Researcher: The site on this putative 3-methyladenine DNA glycosylase from Clostridium botulinum mixes tyrosine rings with lysines and arginines, so a binder has to cover aromatic surface while accommodating hydroxyls and charges.

The target sequence is: MRLTRDFYAKDARVLAKELLGKVLVREVDGIKLKGKIVETEAYIGAIDKASHAYGGRRTKRTEPLYGKPGIAYVYFIYGKYFCFNIISKTEGEAEGVLIRALEPLENINLISKLRFNKEFEELNNYQRKNITSGPSKLCMAFNINRDNNWEDLCESSSLYVEDVFYNDFEIIETVRVGIDYAEEARDFLWRYYIKDNAFVSVK

The starting minibinder, of 75 residues, is: MDENFEGLNYEELKELLLKFVGNSLKVAYSQEQDDHIKRQIKTLTKLRVKFEKAKTKDELLKIFHGFEDKHPQGF

Predicted structure:
């Protein structure tokens, strides 16, 4: 069942936890790729030194952060990678959730070909563990890029989230990854992941 | 880059990774320079130095995989 606007219209920390166990669906060339969301991070723009919108900063790149809940914010980083975020709470308030890792569920060979240009069976052990276990890795594997920026997950036929009632797990709450520059925000426990899942990027 | 490094020797992998980071820096310098882009440039510059100093294929792989595990990140 596709998640609706009301599901996204909440505090990013609540949304980040509730997204765990939901299924990301991406349609590529008529084929639906599916992955379970197993790791998320929350960002609260106004108070969060790790956020692109800290201090009310508003640029062309960060404009989607101020959009409706359920909008995709996909940004380009390090000249090669994309990160996929889902906007939360309310229009005009810059907060949302970074999707950090997926457990692949359906059409794994196409996922593998998009990620490594190989069939899944041909991957070595490192590649199998690292197919979708990181924010840029999942974007490569699911063909999520600048064309998906601003996409409305409540209406899109090509990118959306479904509830399939995967709820039997424990959630770990911990610090976020790669934000050493963020001063006190570095210590906020705003990264969430499914305990003992093999596709979590960092434990 | 397709991240299939098994058939590359040390010199081939080093050349590939230095080309990757060089292209990434070129793109970053072409973007509007805010704190976000400046941090990317600092990270990429340090990464380039690490690749230049690496002496083995295993060292190159460790550096690259460490970068991908920690970065990209953030909202």
């Amino acid at each position: 069942m596709r998640l609706t606007r009301d599901f996204y219209a909440k505090d990013a920390r609540v949304l980040a936890k509730e997204l765990l166990g939901k299924v990301l669906v991406r349609e590529v060339d008529g084929i639906k790729l599916k992955g379970k969301i197993v790791e998320t991070e929350a960002y609260i723009g106004a108070i969060d030194k790790a956020s692109h919108a800290y201090g009310g900063r508003r640029t062309k790149r960060t404009e989607p952060l101020y959009g409706k809940p359920g909008i995709a914010y996909v940004y380009f980083i390090y000249g090669k990678y994309f990160c996929f975020n889902i906007i939360s709470k309310t229009e005009g308030e810059a907060e949302g959730v970074l999707i950090r890792a997926l457990e692949p569920l359906e059409n794994i060979n196409l996922i593998s070909k998009l990620r490594f240009n190989k069939e899944f069976e041909e991957l070595n052990n490192y590649q199998r563990k690292n197919i979708t276990s990181g924010p840029s890795k999942l974007c490569m594997a699911f063909n999520i890029n600048r064309d998906n920026n601003w996409e409305d997950l409540c209406e899109s036929s090509s990118l959306y989230v479904e509830d399939v009632f995967y709820n039997d797990f424990e959630i770990i709450e911990t610090v976020r990854v790669g934000i050493d520059y963020a001063e006190e925000a570095r210590d906020f426990l705003w990264r969430y992941y499914i305990k003992d899942n093999a596709f979590v990027s960092v434990k | 880059m397709d991240e299939n490094f098994e058939g590359l020797n040390y010199e081939e992998l080093k050349e590939l990774l230095l080309k990757f980071v060089g292209n990434s820096l070129k793109v970053a310098y072409s973007q509007e320079q805010d704190d976000h882009i400046k941090r990317q440039i600092k990270t990429l510059t340090k990464l380039r130095v690490k690749f230049e100093k690496a002496k083995t294929k295993d060292e190159l792989l460790k550096i690259f995989h460490g970068f991908e595990d920690k970065h990209p990140q953030g909202f």

How do they meet?

Modeller: The binder's helices gather around target Y78 and Y81, its N-terminal loop lies by target R115 and F116, and its C-terminal tail reaches a pocket lined by target Y43, L65 and Y73. Every structure, gain, loss and neutral effect here is a computed estimate, not a measurement.

Researcher: With the start as the running best, what do D34Y, H36W and R39S do together?

Modeller: They are predicted to be deleterious. Binder loop residue 34 trades its salt bridge with target R61 for contact with R57. In helix 2, the tryptophan keeps target H52 but leaves R61 and I77 for R57 and Y181, while the serine still touches target Y181. Abandoning R61 may be the cost, though no substitution is isolated.

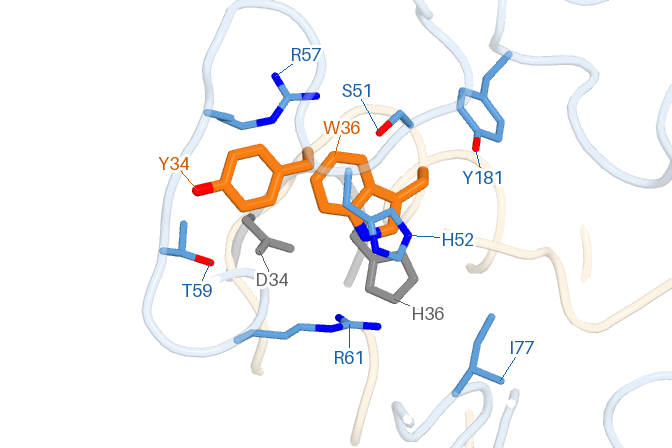
H36W and D34Y near target H52, R57 and R61, with old side chains gray, new ones orange and target residues blue. Here and below, any dashes link polar atoms that lie close in one sampled model; only those that persist from model to model count as bonds in the text.

Researcher: What about F75L, at the binder's C-terminus?

Modeller: It is predicted to be neutral, so the start stays. Leucine still rests against target Y43, L65 and Y73 and keeps the backbone-to-backbone hydrogen bond with H52, exchanging I87 and E95 for L98. The pocket apparently does not require a ring.

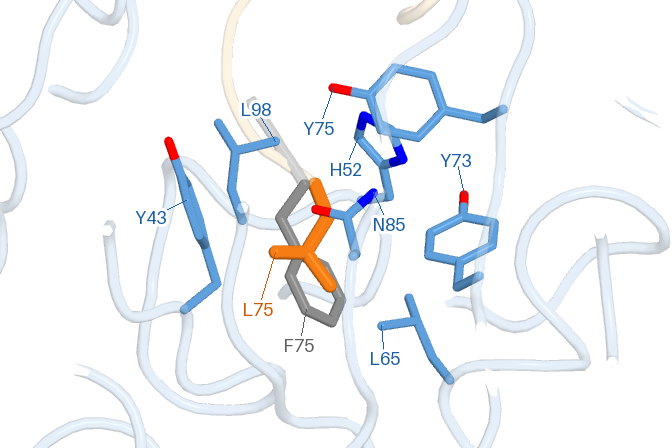
F75L among target Y43, H52, L65 and Y73.

Researcher: And K70H, in helix 3?

Modeller: Predicted affinity is lower. The lysine lies against target G178 and pairs with D180, whereas histidine touches target V177 and V202. A shorter, mostly uncharged side chain is a poor partner for aspartate, which may contribute, although hydrogen bonds elsewhere also disappear.

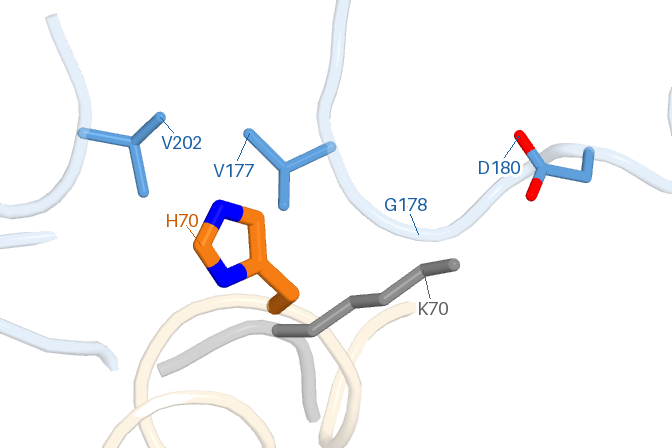
K70H beside target V177, G178, D180 and V202.

Researcher: How does a candidate with H65R, H71M and G74N fare?

Modeller: It is predicted to be tolerated, without displacing the start. Arginine in helix 3 keeps contact with target Y126. In the tail, methionine gives up a hydrogen bond to target Y78 but adds Y81, P135 and S136, and residue 74 switches its backbone bond from target Y75 to H52. These exchanges may cancel.

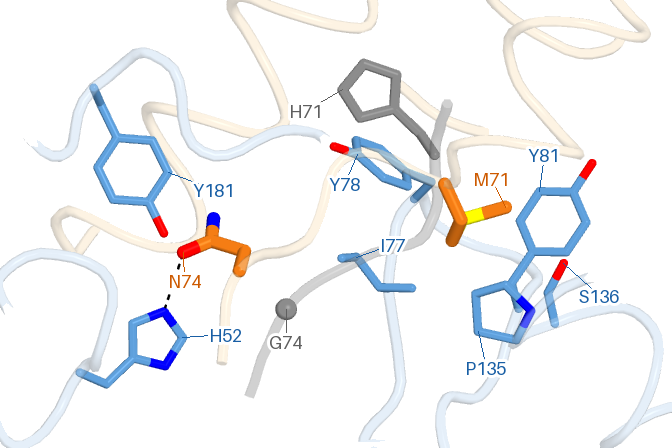
H71M and G74N with target H52, Y78, Y81 and S136.

Researcher: Suppose the N-terminal loop takes E3D and E6D?

Modeller: The modelled interaction gets slightly weaker. Both shorter acids keep their target partners, and binder D6 adds a salt bridge to target K118. However, binder N4 loses hydrogen bonds to target K118 and Q127, so the shortening may unsettle the loop.

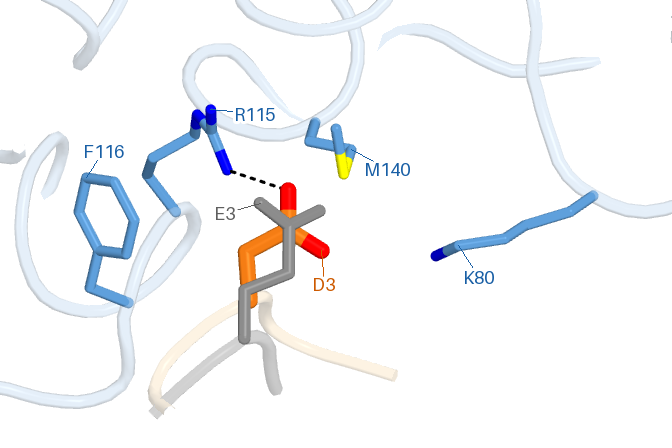
E3D near target R115 and F116.

Researcher: What follows from M1E, F67I and Q73N?

Modeller: Predicted affinity is much lower. Binder F67 in helix 3 covers target Y78 and Y81, while isoleucine finds no lasting contact. Tail residue 73 leaves target Y75, V177 and G178 for E41, Y43, L98 and Y181. The new glutamate bonds to target Y81 and S136, but binder E3 loses target R115. Removing the ring is a plausible cause among several.

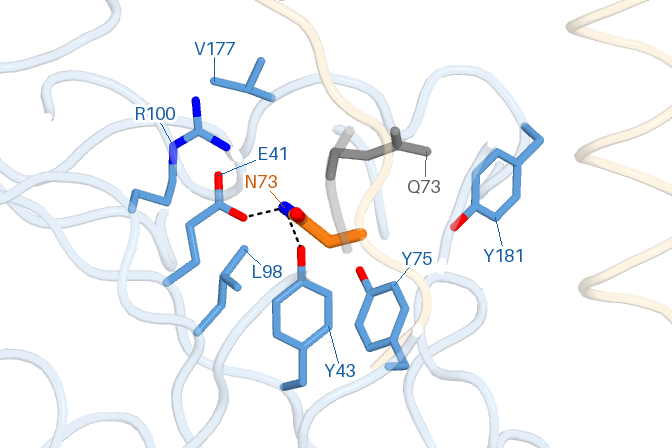
Q73N with target E41, Y43, Y75 and Y181.

Researcher: And from M1N, R39V and G74S?

Modeller: That combination is predicted to be very damaging. Asparagine bonds to the backbone of target R115, valine retains target Y181, and serine moves the tail's backbone bond from target Y75 to H52. Glycine's flexibility might matter, but the candidate containing G74N makes a similar switch without penalty. The contacts do not explain so large a drop.

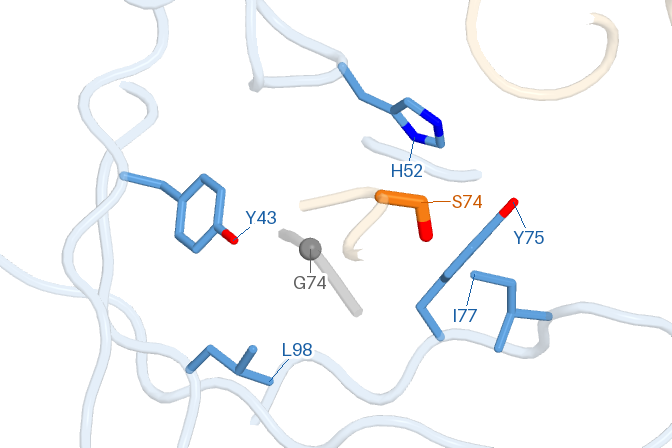
G74S beside target H52 and Y75.

Researcher: How about D2N, E68Q and F75M?

Modeller: This is predicted to be beneficial, and becomes the running best. Binder residue 2 remains at the fringe. In helix 3, residue 68 moves from target Y81 to K137. Methionine keeps the main pocket contacts, swapping target I87 and E95 for V97. Its flexible, nonpolar chain may fit well there, but the gain belongs to the three substitutions together.

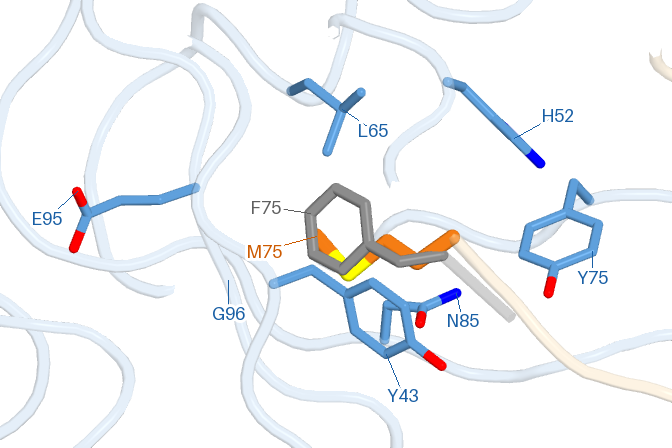
F75M among target Y43, L65, N85 and G96.

Researcher: On that background, what do H65L and H71M do?

Modeller: The modelled interaction gets weaker. Leucine still meets target Y126, and methionine extends from target Y78 to Y81 and S136, while binder Q73 loses its backbone bond to target Y75. Since H71M also appears in a neutral candidate, the leucine or the changed background could be responsible.

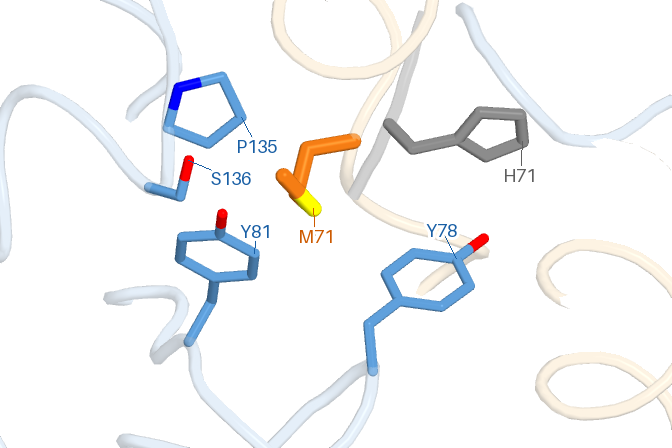
H71M with target Y78, Y81 and S136.

Researcher: What about Q31M, in the loop after helix 1?

Modeller: Predicted affinity is essentially unchanged, and glutamine stays. Either side chain leans on target F76, suggesting that a greasier residue adds little here.

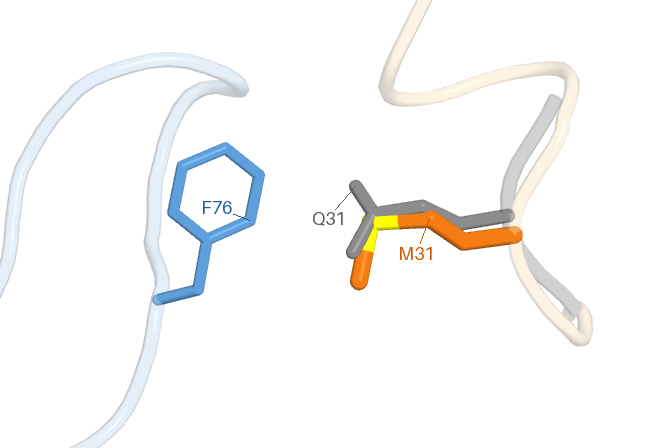
Q31M next to target F76.

Researcher: And M75E, which charges the terminal side chain?

Modeller: It is predicted to be neutral, so methionine remains. Glutamate keeps target Y43 but leaves L65, Y73 and their neighbours, forming hydrogen bonds with target S51 and H52. Those polar bonds may compensate for the lost packing.

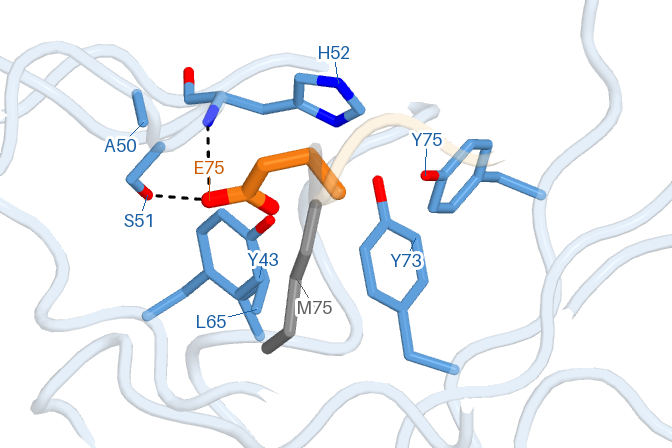
M75E among target Y43, S51, H52 and Y75.

Researcher: What does H36F do in helix 2?

Modeller: It is slightly superior by the score and joins the running best. Histidine touches target H52 and R61; phenylalanine keeps both and also reaches Y75 and I77. A nonpolar ring of moderate size seems to suit this patch, whereas the bulkier tryptophan, in its mixed candidate, loses R61 and I77.

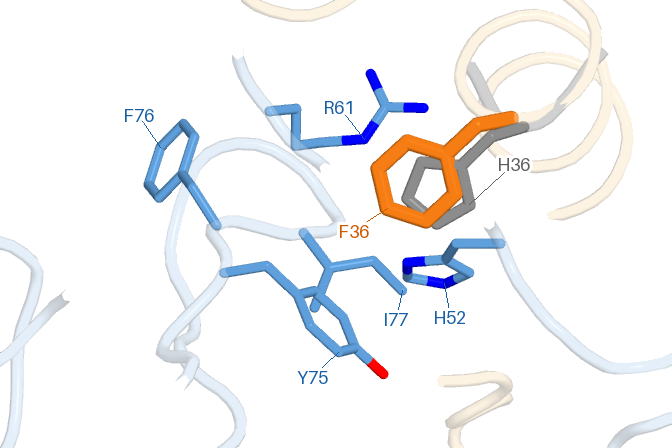
H36F with target H52, R61, Y75 and I77.

Researcher: How do N2L and H65W compare with that?

Modeller: The pair is inferior by the score. Tryptophan reproduces histidine's packing and hydrogen bond with target Y126. Leucine engages target K80, where asparagine only grazes R115 and F116, and binder N4 loses target K118 and Q127. A displaced N-terminal loop is one possible reason.

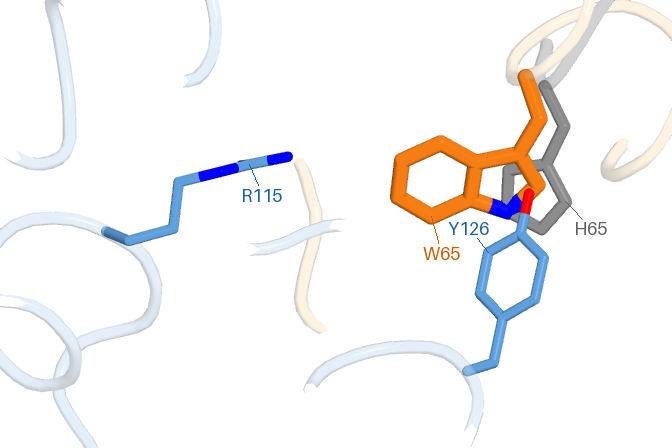
H65W near target R115 and Y126.

Researcher: And K70N with H71I, where helix 3 meets the tail?

Modeller: They are predicted to be slightly advantageous, and both are carried forward. In this background the lysine already lacks its salt bridge, and like asparagine it only brushes target V177 and G178, so replacing it probably costs little. Isoleucine keeps target Y78 and Y81 and adds S136, while binder Q73 gains a backbone bond to target H52. The tail may sit more snugly.

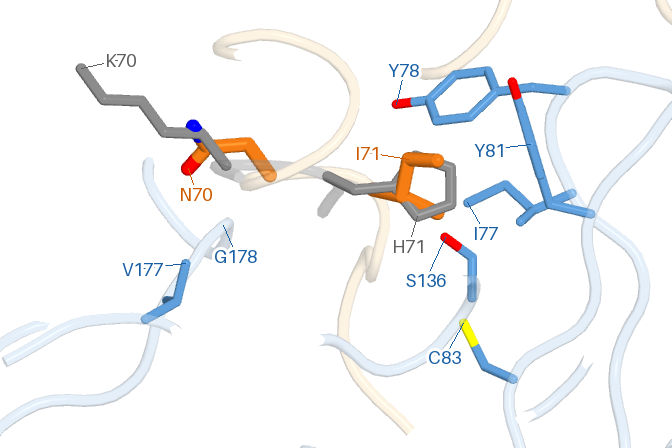
H71I and K70N with target Y78, Y81, S136 and V177.

Researcher: What happens with F20V in helix 1?

Modeller: Predicted affinity is slightly lower. Phenylalanine spans target K80 and Y81, but valine reaches only K80, presumably being too short to meet the tyrosine.

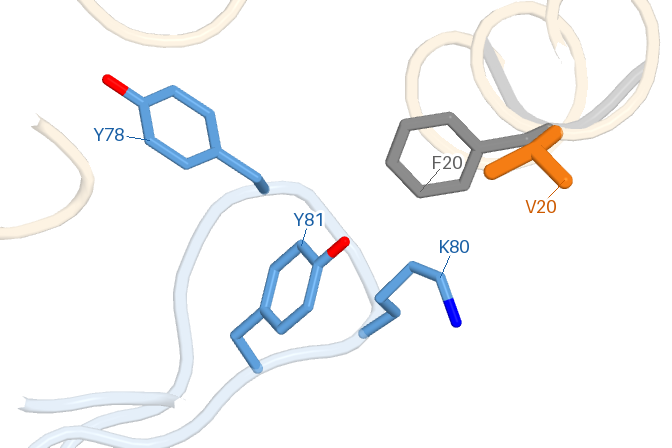
F20V beside target K80 and Y81.

Researcher: What about Q40A with M75F?

Modeller: This candidate is predicted to be deleterious. In helix 2, alanine still touches target Y78 but loses glutamine's bond to that residue's backbone and its contact with target I77. Phenylalanine occupies the pocket without target V97, and binder Q73 loses backbone bonds to target H52 and Y75. Either substitution could contribute.

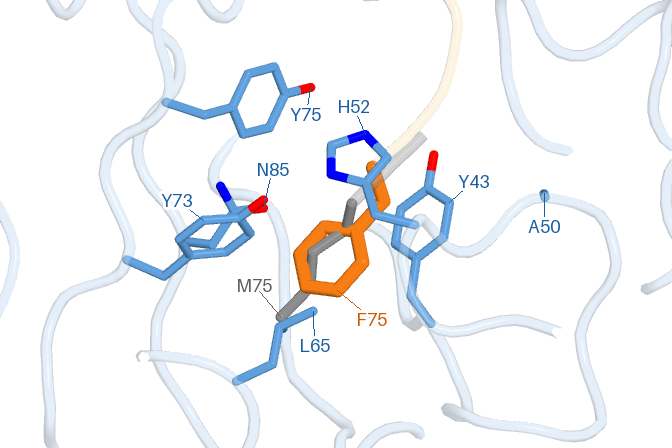
M75F among target Y43, A50, H52 and Y73.

Researcher: And D58E, N70Q and Q73E?

Modeller: The modelled interaction is about as strong, leaving the running best in place. In helix 3, residue 58 has no settled target contact and residue 70 stays peripheral. Glutamate at 73 preserves the contact with target I77 and bonds to H52, Y78 and Y181, though not Y75, which may be enough.

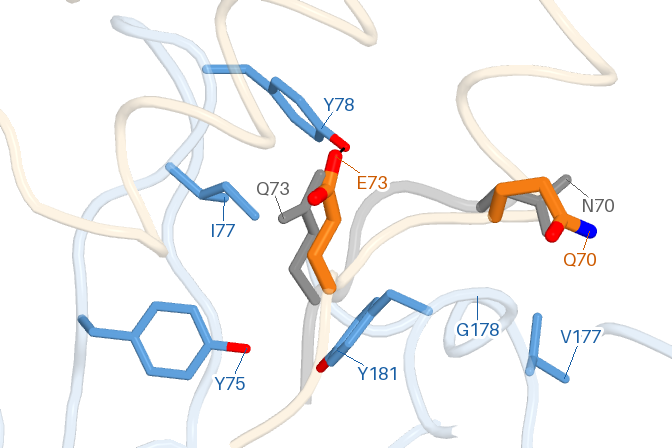
Q73E and N70Q near target I77, Y78, V177 and Y181.

Researcher: How do Q40S, Q68M and M75F fare?

Modeller: They are predicted to be tolerated, with no gain to carry forward. Serine, like alanine, loses target I77 and the bond to Y78. Here, though, methionine at 68 touches target Y81 as well as K137, and phenylalanine retains target V97. That packing may compensate, so glutamine's hydrogen bond does not appear indispensable.

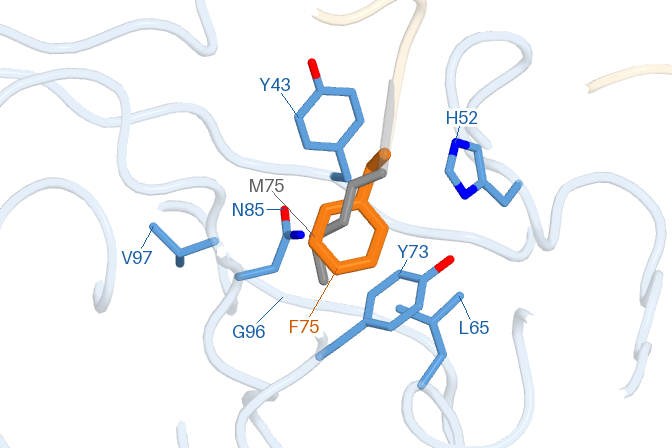
M75F among target Y43, L65, Y73 and V97.

Researcher: Which design is best overall?

Modeller: The one carrying D2N, H36F, E68Q, K70N, H71I and F75M. It is far superior to the start by the score, and its interface is predicted with confidence.

Its sequence is: MNENFEGLNYEELKELLLKFVGNSLKVAYSQEQDDFIKRQIKTLTKLRVKFEKAKTKDELLKIFHGFQDNIPQGM

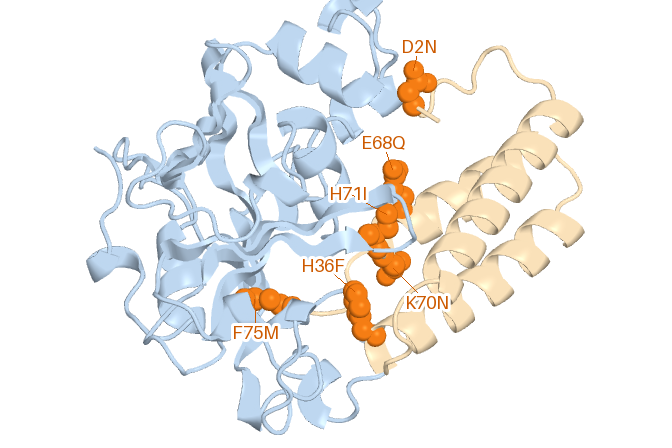
The whole final complex, with the target pale blue, the binder pale orange and side chains that differ from the start as orange spheres.

Researcher: What does this target want from a binder, then?

Modeller: The predictions favor covering target Y78 and Y81 with substantial nonpolar side chains, here binder F20, F67 and I71, supported by hydrogen bonds from binder S24 and Q40 to the Y78 backbone. They slightly prefer phenylalanine to histidine at binder position 36, with neighbouring D34 paired to target R61.

They also favor a tail that bonds through its backbone to target H52, Y75 and Y181 and ends in the pocket. Methionine holds binder position 75 in the best design, but the choice is permissive: leucine matches phenylalanine, and glutamate matches methionine through different contacts. At the other end, binder E3, N4 and E6 supply polar partners for target R115, K118 and N124.

The predictions argue against shrinking binder F20, shortening both E3 and E6, or trading a salt-bridged K70 for histidine. They also counsel caution with F67I, G74S, H36W, Q40A and leucine or tryptophan at binder position 65, although each of those appears only alongside other substitutions.